# Minibinder design against a LAGLIDADG homing endonuclease

The target is a homing endonuclease LAGLIDADG domain-containing protein from Bacteria candidate phyla.

Target sequence, possibly a single domain of the protein: MGSQQNKDSFYAYVAGFLDGDGCIAIRFEKSKTCRLGFRARVRISFTQHKQKREVLDYLCKTIGSGVVSEYQHNNMAEYTIYDQVIIEQLLNGLEPYLIVKADHLSFAKKLIVLKRTGYSSDSLKEMHNLFKEIRSLNNYPKTILLDPVTTDNKGTRYSGT

Starting binder sequence: PSEEEAEQLLYEILWFLDEVEDGRDLAAIRERVISALSAFPDPDVREVARRIRENPDISRQELIKFLDEAGDTLTDLMSQ

Backbone model:
């Protein structure tokens, strides 16, 4: 267990990076283990030009989860986190420091809580309302205009930047 | 319609919304939406399907609006 100040410094750094070059995305994925045949998942990602990939490798090593990939078409690298337990811990630590994507963080945390209560009529209604709210945040983001959906990580489209 | 049928269709609507906003093939999504909504035994949901069918050149924003309308209808049904 590190000191709280060391954790706070790390989260402040990551929050600045996420606000500038990151994405909080909500995805629906097919799943045979879910009662209704698919599940909602939160993803967190960070991008950099591949010449600066080492910062992404540092984040991946320090967080201890996720994958760093390179894309040939635009010379970008991307670090993506998939583990929902790690994502929840990261979101909790980032919350005090995240500025630009604070609303996306709030909606992602709401989704994680809803998934724990199971898929019911009440939770489905709340997921539908949450989807509408996230869409409202993303309707005119610069990220959609600057981030080609078909050539990069699709997750970046839902959270905007 | 049973509550389980309404829940399943609402899940499908969330899937369709994700696909529409992900920039996927709009014409293919439209056909799948029409099929799913038309099969559901509720006149208000089927009316949404009919309005989508009448709009062969539907935009992404228009399809999202219809999907939200169907989702709201299902939410009301599950509240009864």
């Amino acid at each position: 267990m590190g000191s709280q100040q060391n954790k706070d410094s790390f989260y402040a750094y990551v929050a600045g990076f996420l606000d500038g070059d990151g994405c909080i995305a909500i995805r629906f994925e097919k799943s045979k283990t879910c009662r209704l045949g698919f599940r909602a998942r939160v993803r967190i990602s960070f991008t950099q030009h591949k010449q600066k990939r080492e910062v992404l490798d540092y984040l991946c090593k320090t967080i201890g989860s996720g994958v760093v990939s390179e894309y040939q078409h635009n010379n970008m690298a991307e670090y993506t986190i998939y583990d929902q337990v790690i994502i929840e811990q990261l979101l909790n630590g980032l919350e005090p420091y995240l500025i630009v994507k604070a609303d996306h963080l709030s909606f992602a945390k709401k989704l994680i809580v809803l998934k724990r209560t199971g898929y019911s009529s009440d939770s489905l209604k709340e997921m539908h309302n949450l989807f509408k709210e996230i869409r409202s945040l993303n309707n005119y983001p610069k990220t959609i205009l600057l981030d080609p959906v078909t050539t990069d990580n699709k997750g970046t489209r839902y959270s905007g930047t | 319609p049973s509550e389980e049928e309404a829940e399943q269709l609402l899940y499908e609507i969330l899937w369709f919304l994700d696909e529409v906003e992900d920039g996927r093939d709009l014409a293919a999504i439209r056909e799948r939406v029409i099929s799913a909504l038309s099969a559901f035994p509720d006149p208000d949901v089927r009316e949404v399907a009919r309005r989508i069918r009448e709009n062969p050149d539907i935009s992404r924003q228009e399809l999202i609006k219809f999907l939200d309308e169907a989702g709201d209808t299902l939410t009301d049904l599950m509240s009864q």

Nothing here comes from a binding experiment; every structure and every outcome is a computed prediction.

## Binder helix 1 and the target's strands

Changing the binder's Glu12 to Lys is predicted to be unfavorable for binding. Glu12 sits on helix 1 and has no lasting contact with the target, and the mutant cannot be placed on the target with confidence, so contacts do not explain the result. One possibility is that swapping a negative charge for a positive one suits the binder less well to a surface lined with lysines and arginines. The starting design remains the current lead.

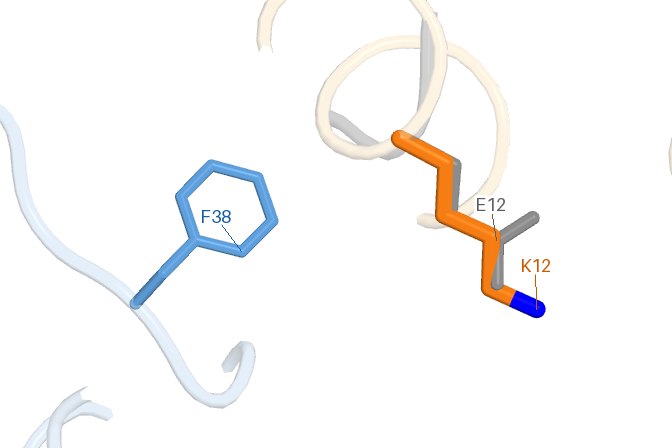
Glu12 to Lys near the target's Phe38, with the mutant laid onto the earlier pose, the old side chain in gray, the new one in orange and target residues in blue. Throughout, dashed lines are the polar contacts of just the one model drawn; the text follows the consensus of the predictions, so the two can differ.

For Leu14 to Phe, also on helix 1, the predicted change in binding is an increase. Leucine rests against the target's Phe28 and His128, while phenylalanine keeps both and reaches Met127 and Phe131 as well. The larger ring probably fills more of this mostly nonpolar patch, where a target strand meets a helix.

The pose also shifts. The binder's Leu17 moves from Phe131 to Arg135 of the target, and Ile64 no longer packs against Arg135. Hydrogen bonding to His128 passes from the binder's Asp68 to its Asp72. This mutant becomes the current lead.

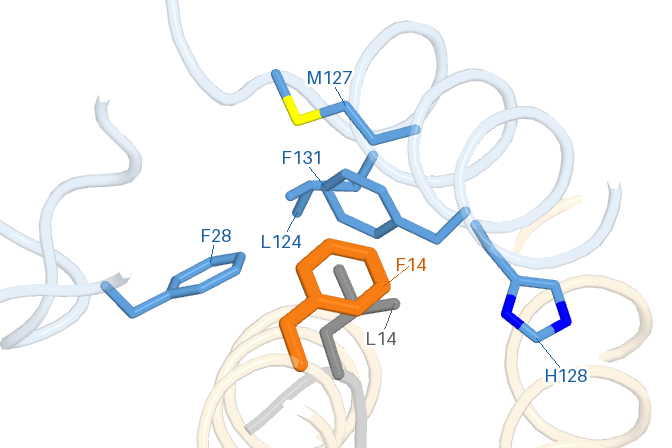
Leu14 to Phe, with the target's Phe28, Leu124, Met127, His128 and Phe131.

Were the binder to take on both Asp18 to Gln and Asp68 to Glu, the expected result would be an improvement in binding. On helix 1, Asp18 forms a salt bridge with the target's Arg27 and lies against Phe28. Gln18 gives up the salt bridge, packs against both residues and hydrogen-bonds to the backbone of Phe28. On helix 4, Glu68 does what Asp68 does, leaning on the target's Lys132 and pairing with Arg135. Elsewhere, the binder's Glu7 loses its hydrogen bond to the backbone of Ser121, and Tyr11 loses those to the backbone of Phe38 and Arg39.

A longer side chain with an amide able to donate a hydrogen bond may suit the target's strand, but neither substitution is tested alone, so neither can be given the credit. Both are carried forward.

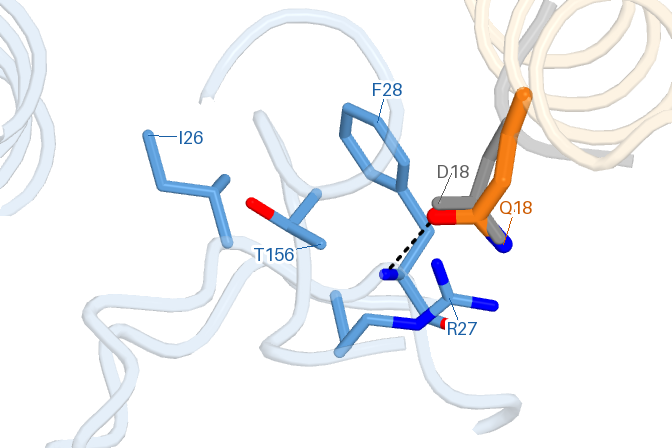
Asp18 to Gln, with the target's Ile26, Arg27, Phe28 and Thr156.

## Binder helix 4

Asp72 to Val is predicted to be strongly unfavorable for binding. In the current lead, Asp72 hydrogen-bonds to the target's His128 through both side chain and backbone, and forms a salt bridge with Lys132. The mutant yields no reliable model of the complex. Valine can supply neither the charge nor the side-chain hydrogen bond, which suggests that the aspartate anchors helix 4 to the target. Asp72 stays.

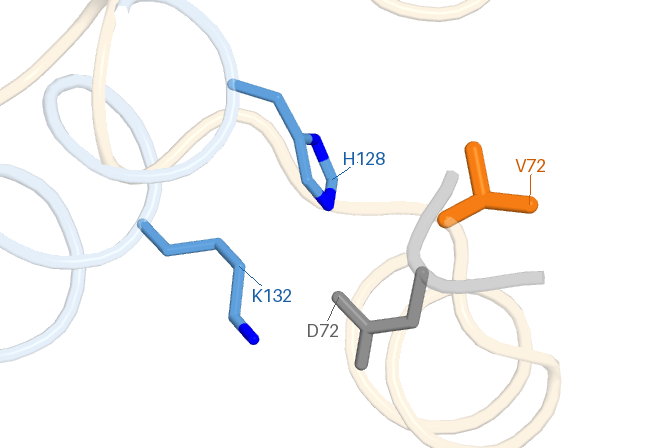
Asp72 to Val beside the target's His128 and Lys132, with the mutant laid onto the earlier pose.

One turn further along, Thr75 to Val brings a computed increase in binding. Both side chains sit against the target's Lys125 and His128, and the only new contact is a distant one, between the binder's Trp15 and the target's Glu29. Valine has nearly the shape of threonine, with a methyl in place of the hydroxyl. That hydroxyl makes no hydrogen bond to the target, so a fully nonpolar group plausibly fits better against the lysine's carbon chain and the histidine ring. Val75 joins the current lead.

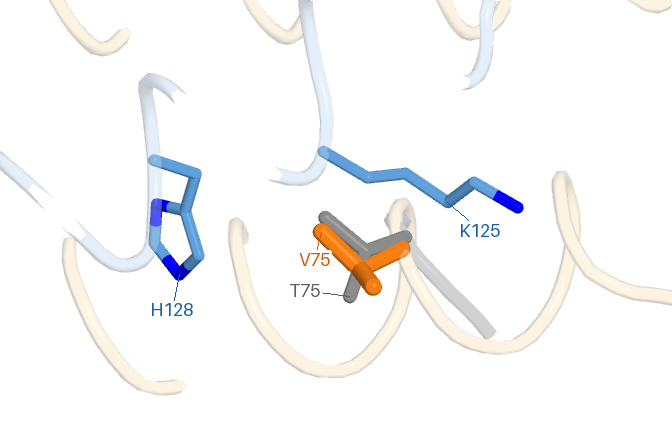
Thr75 to Val, with the target's Lys125 and His128.

Were Ile64 changed to Gly, the prediction would be essentially no change in binding. Ile64 only grazes the target's Arg135, and glycine has no persistent contact at all. The binder's Glu21 also stops packing against that arginine. These contacts appear to contribute little, and the current lead keeps Ile64.

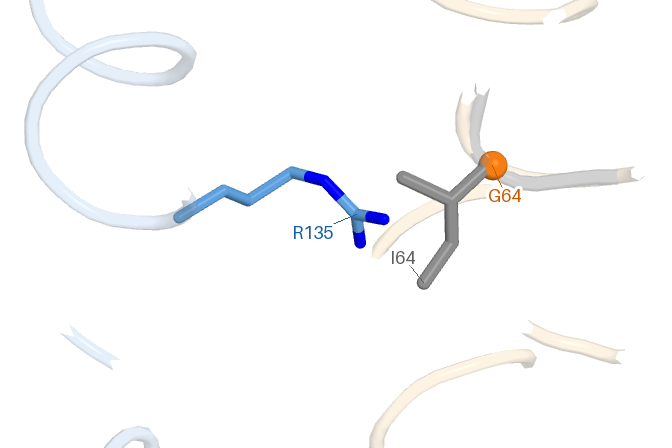
Ile64 to Gly near the target's Arg135, with the old binder laid onto the new pose.

## Early helix 1 and the two ends of helix 4

Tyr11 to Val is modelled as favorable for binding. From helix 1, the tyrosine touches the target's Leu36, Phe38, Tyr119 and Leu124. Valine retains only Leu36 and Phe38, while the binder's Phe14 gains a contact with Phe38. A smaller nonpolar side chain may let the neighboring ring settle more closely into the target, although the contacts do not establish this. The mutant becomes the current lead.

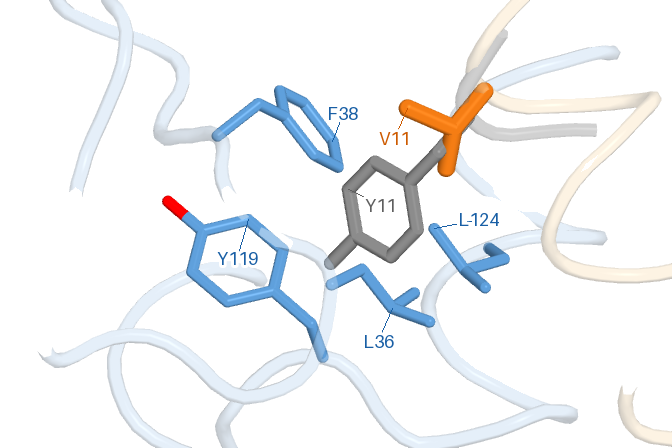
Tyr11 to Val, with the target's Leu36, Phe38, Tyr119 and Leu124.

For Lys65 to Asp, on helix 4, the predicted change in binding is negligible. Neither side chain stays in touch with the target, which probably explains why even a charge reversal has so little effect here. Lys65 is retained.

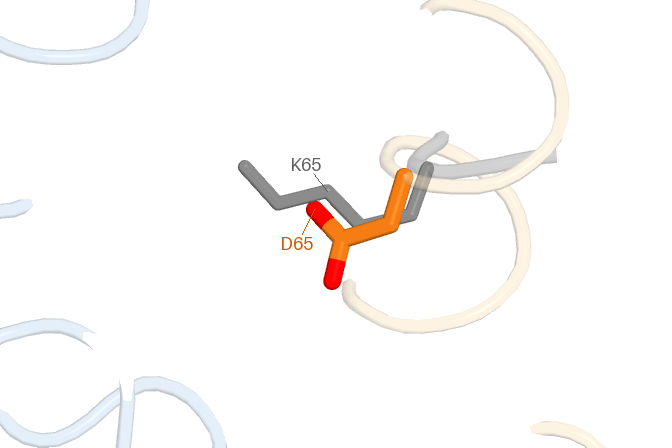
Lys65 to Asp, with no target residue close enough to be drawn.

If the binder took on Ala6 to Leu, binding would be expected to stay about the same. This position near the start of helix 1 has no regular contact with the target as either alanine or leucine. The added nonpolar bulk seems to find nothing to pack against, and the substitution is not kept.

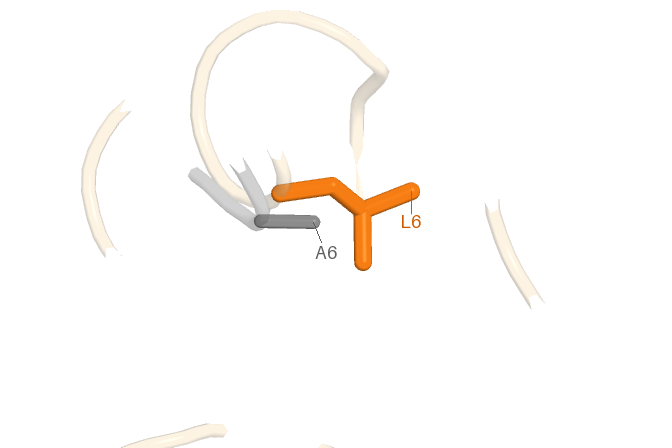
Ala6 to Leu, with no target residue near enough to appear.

Met78 to Leu is predicted to be neutral for binding. Near the end of helix 4, methionine lies against the target's Ser121 and Lys125. The shorter, branched leucine reaches only Lys125, and the binder's Glu7 picks up a hydrogen bond to Ser121. Either nonpolar side chain appears adequate, and the current lead keeps Met78.

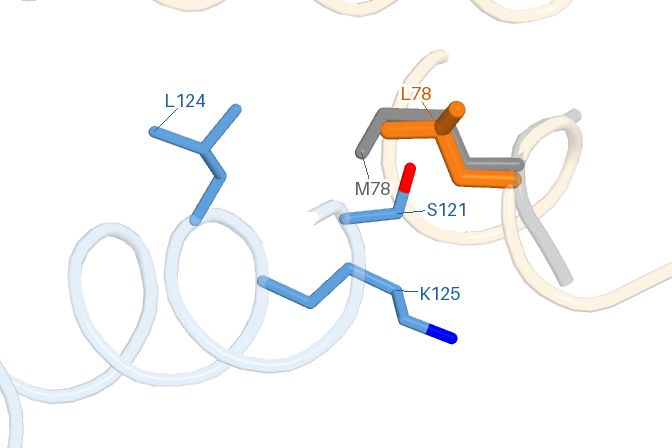
Met78 to Leu, with the target's Ser121, Leu124 and Lys125.

The computed effect of Glu7 to Met on binding is close to none. Glu7, on helix 1, forms a salt bridge with Arg35 in a target loop and packs against Ser121 and Leu124. Methionine preserves that packing and adds Ser120, while the binder's Glu4 takes over the salt bridge. Having a second acid nearby may be why the charge at position 7 is dispensable. The substitution is not carried forward.

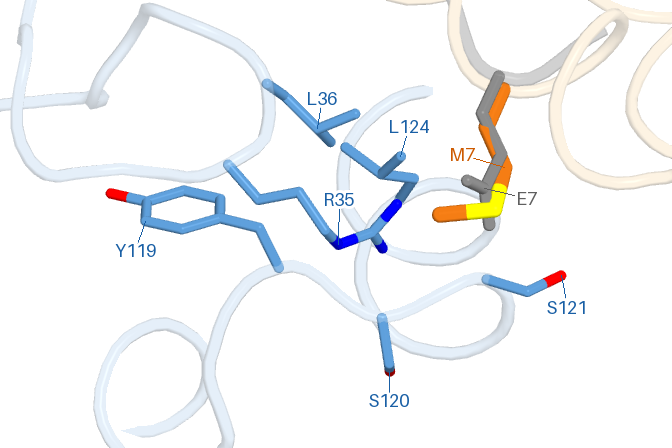
Glu7 to Met, with the target's Arg35, Leu36, Tyr119, Ser120, Ser121 and Leu124.

Were the binder to carry Glu3 to Ala, the predicted result would be no real change in binding. Glu3 hydrogen-bonds to the target's Ser121, and alanine loses this bond without replacing it. A hydrogen bond at the tip of a helix likely competes with water and adds little. Glu3 remains.

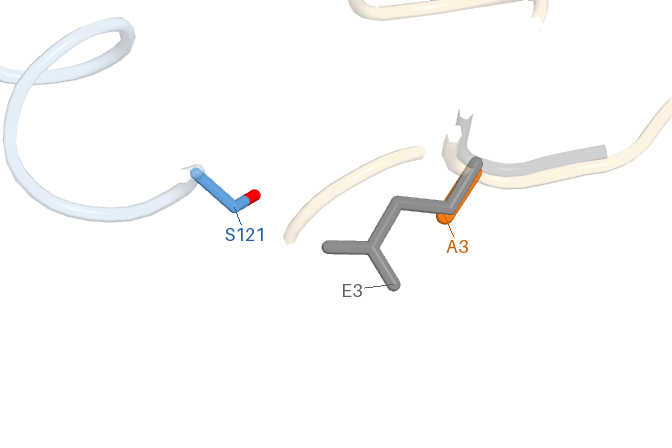
Glu3 to Ala, with the target's Ser121.

## Around the target's Phe131 and Arg135

Glu21 to Asp is computed to be neutral for binding. Glu21, late in helix 1, packs against the target's Arg135, whereas the shorter aspartate only brushes it. This agrees with the Ile64 to Gly mutant, in which the same contact disappears at no clear cost. The current lead is unchanged.

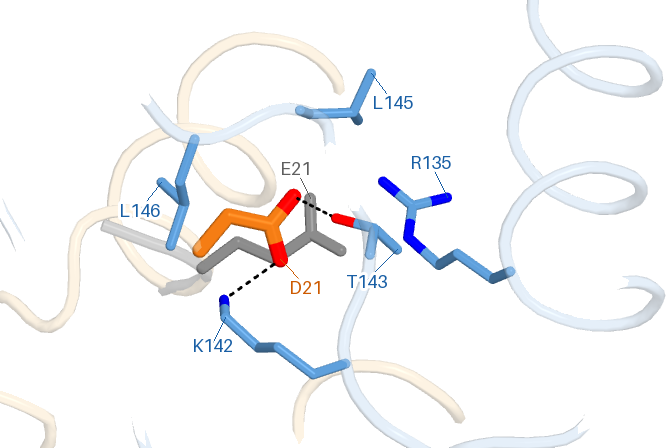
Glu21 to Asp, with the target's Arg135, Lys142, Thr143, Leu145 and Leu146, and the old binder laid onto the new pose.

For Phe14 to His, the predicted change in binding is a decrease. Phe14 contacts the target's Phe28, Phe38, Met127, His128 and Phe131. Histidine adds a hydrogen bond to His128 but no longer reaches Phe38 or Met127. Since phenylalanine also outperforms leucine here, the site seems to favor a side chain that is both large and nonpolar, and the hydrogen bond apparently does not repay the lost packing. Phe14 stays.

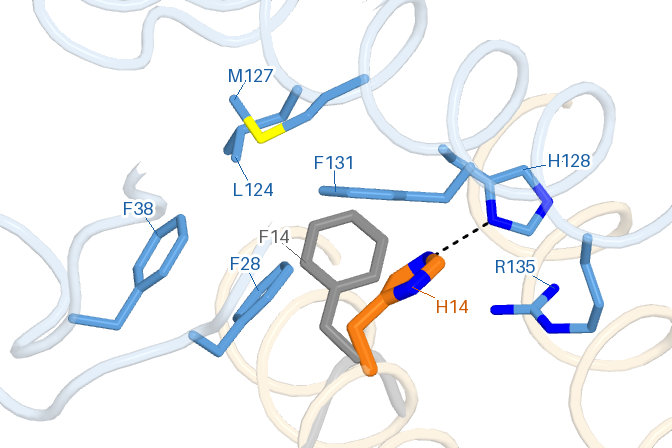
Phe14 to His, with the target's Phe28, Phe38, Leu124, Met127, His128, Phe131 and Arg135.

Were the binder to take on Ile64 to Gly and Lys65 to Asp together, binding would be expected to remain much as it is. Gly64, like Ile64, only skims the target's Arg135. Asp65 now forms a salt bridge with that arginine, which it does not do in the single mutant. The binder's Gln61 gains hydrogen bonds to Arg135 and Tyr140, and the backbone of Glu68 gains one to His128. Meanwhile, the binder's Leu17 and Glu21 both lose their packing against Arg135. The gains and losses may simply offset each other, and the pair is not adopted.

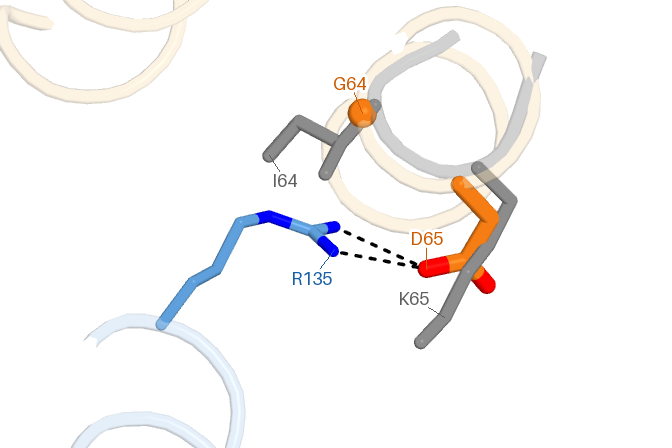
Ile64 to Gly and Lys65 to Asp, with the target's Arg135.

## The binder's C terminus

Ser79 to Ala is predicted to be neutral for binding. Serine hydrogen-bonds to the target's Lys125, which alanine touches only lightly. As with Glu3, a polar contact at the end of the chain seems to be worth little. The current lead keeps Ser79.

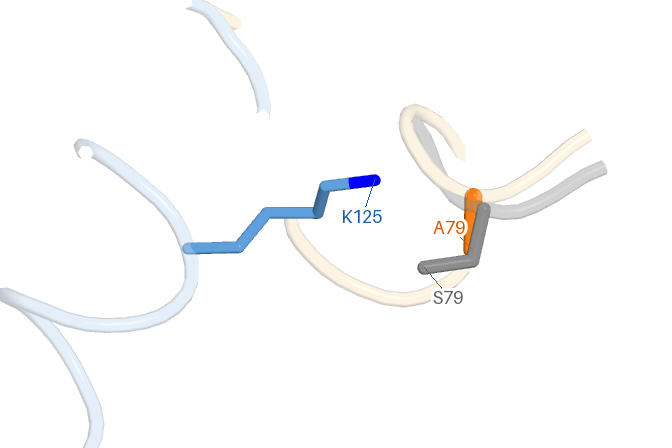
Ser79 to Ala, with the target's Lys125.

## The complete interface

The best design carries Tyr11 to Val, Leu14 to Phe, Asp18 to Gln, Asp68 to Glu and Thr75 to Val. Its predicted binding is far better than that of the starting design, and its interface is modelled with confidence.

Final binder sequence: PSEEEAEQLLVEIFWFLQEVEDGRDLAAIRERVISALSAFPDPDVREVARRIRENPDISRQELIKFLEEAGDTLVDLMSQ

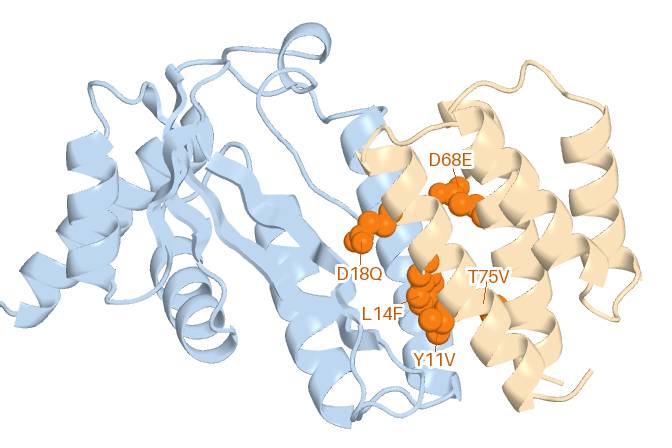
The whole final complex, with the target in pale blue, the binder in pale orange and the side chains that differ from the start as orange spheres.

## What the target wants from a binder

The predictions favor a nonpolar core on binder helix 1. Position 14 does best with a large nonpolar ring, phenylalanine, set among the target's Phe28, Phe38, Met127, His128 and Phe131. Beside it, the compact Val11 is preferred to tyrosine against Leu36 and Phe38. The binder's Leu10 and Trp15 also pack into this region, though neither is varied.

On helix 4, the predictions favor aspartate at position 72, facing the target's His128 and Lys132, and a small nonpolar side chain at 75, against Lys125 and His128. Gln18, at the backbone of the target's Phe28, and Glu68, paired with Arg135, are supported only as a combination.

The substitutions tried at binder positions 3, 6, 7, 21, 64, 65, 78 and 79 make little predicted difference. The models argue against a polar ring at 14, against lysine at 12 and, most strongly, against trading the acid at 72 for a nonpolar side chain such as valine.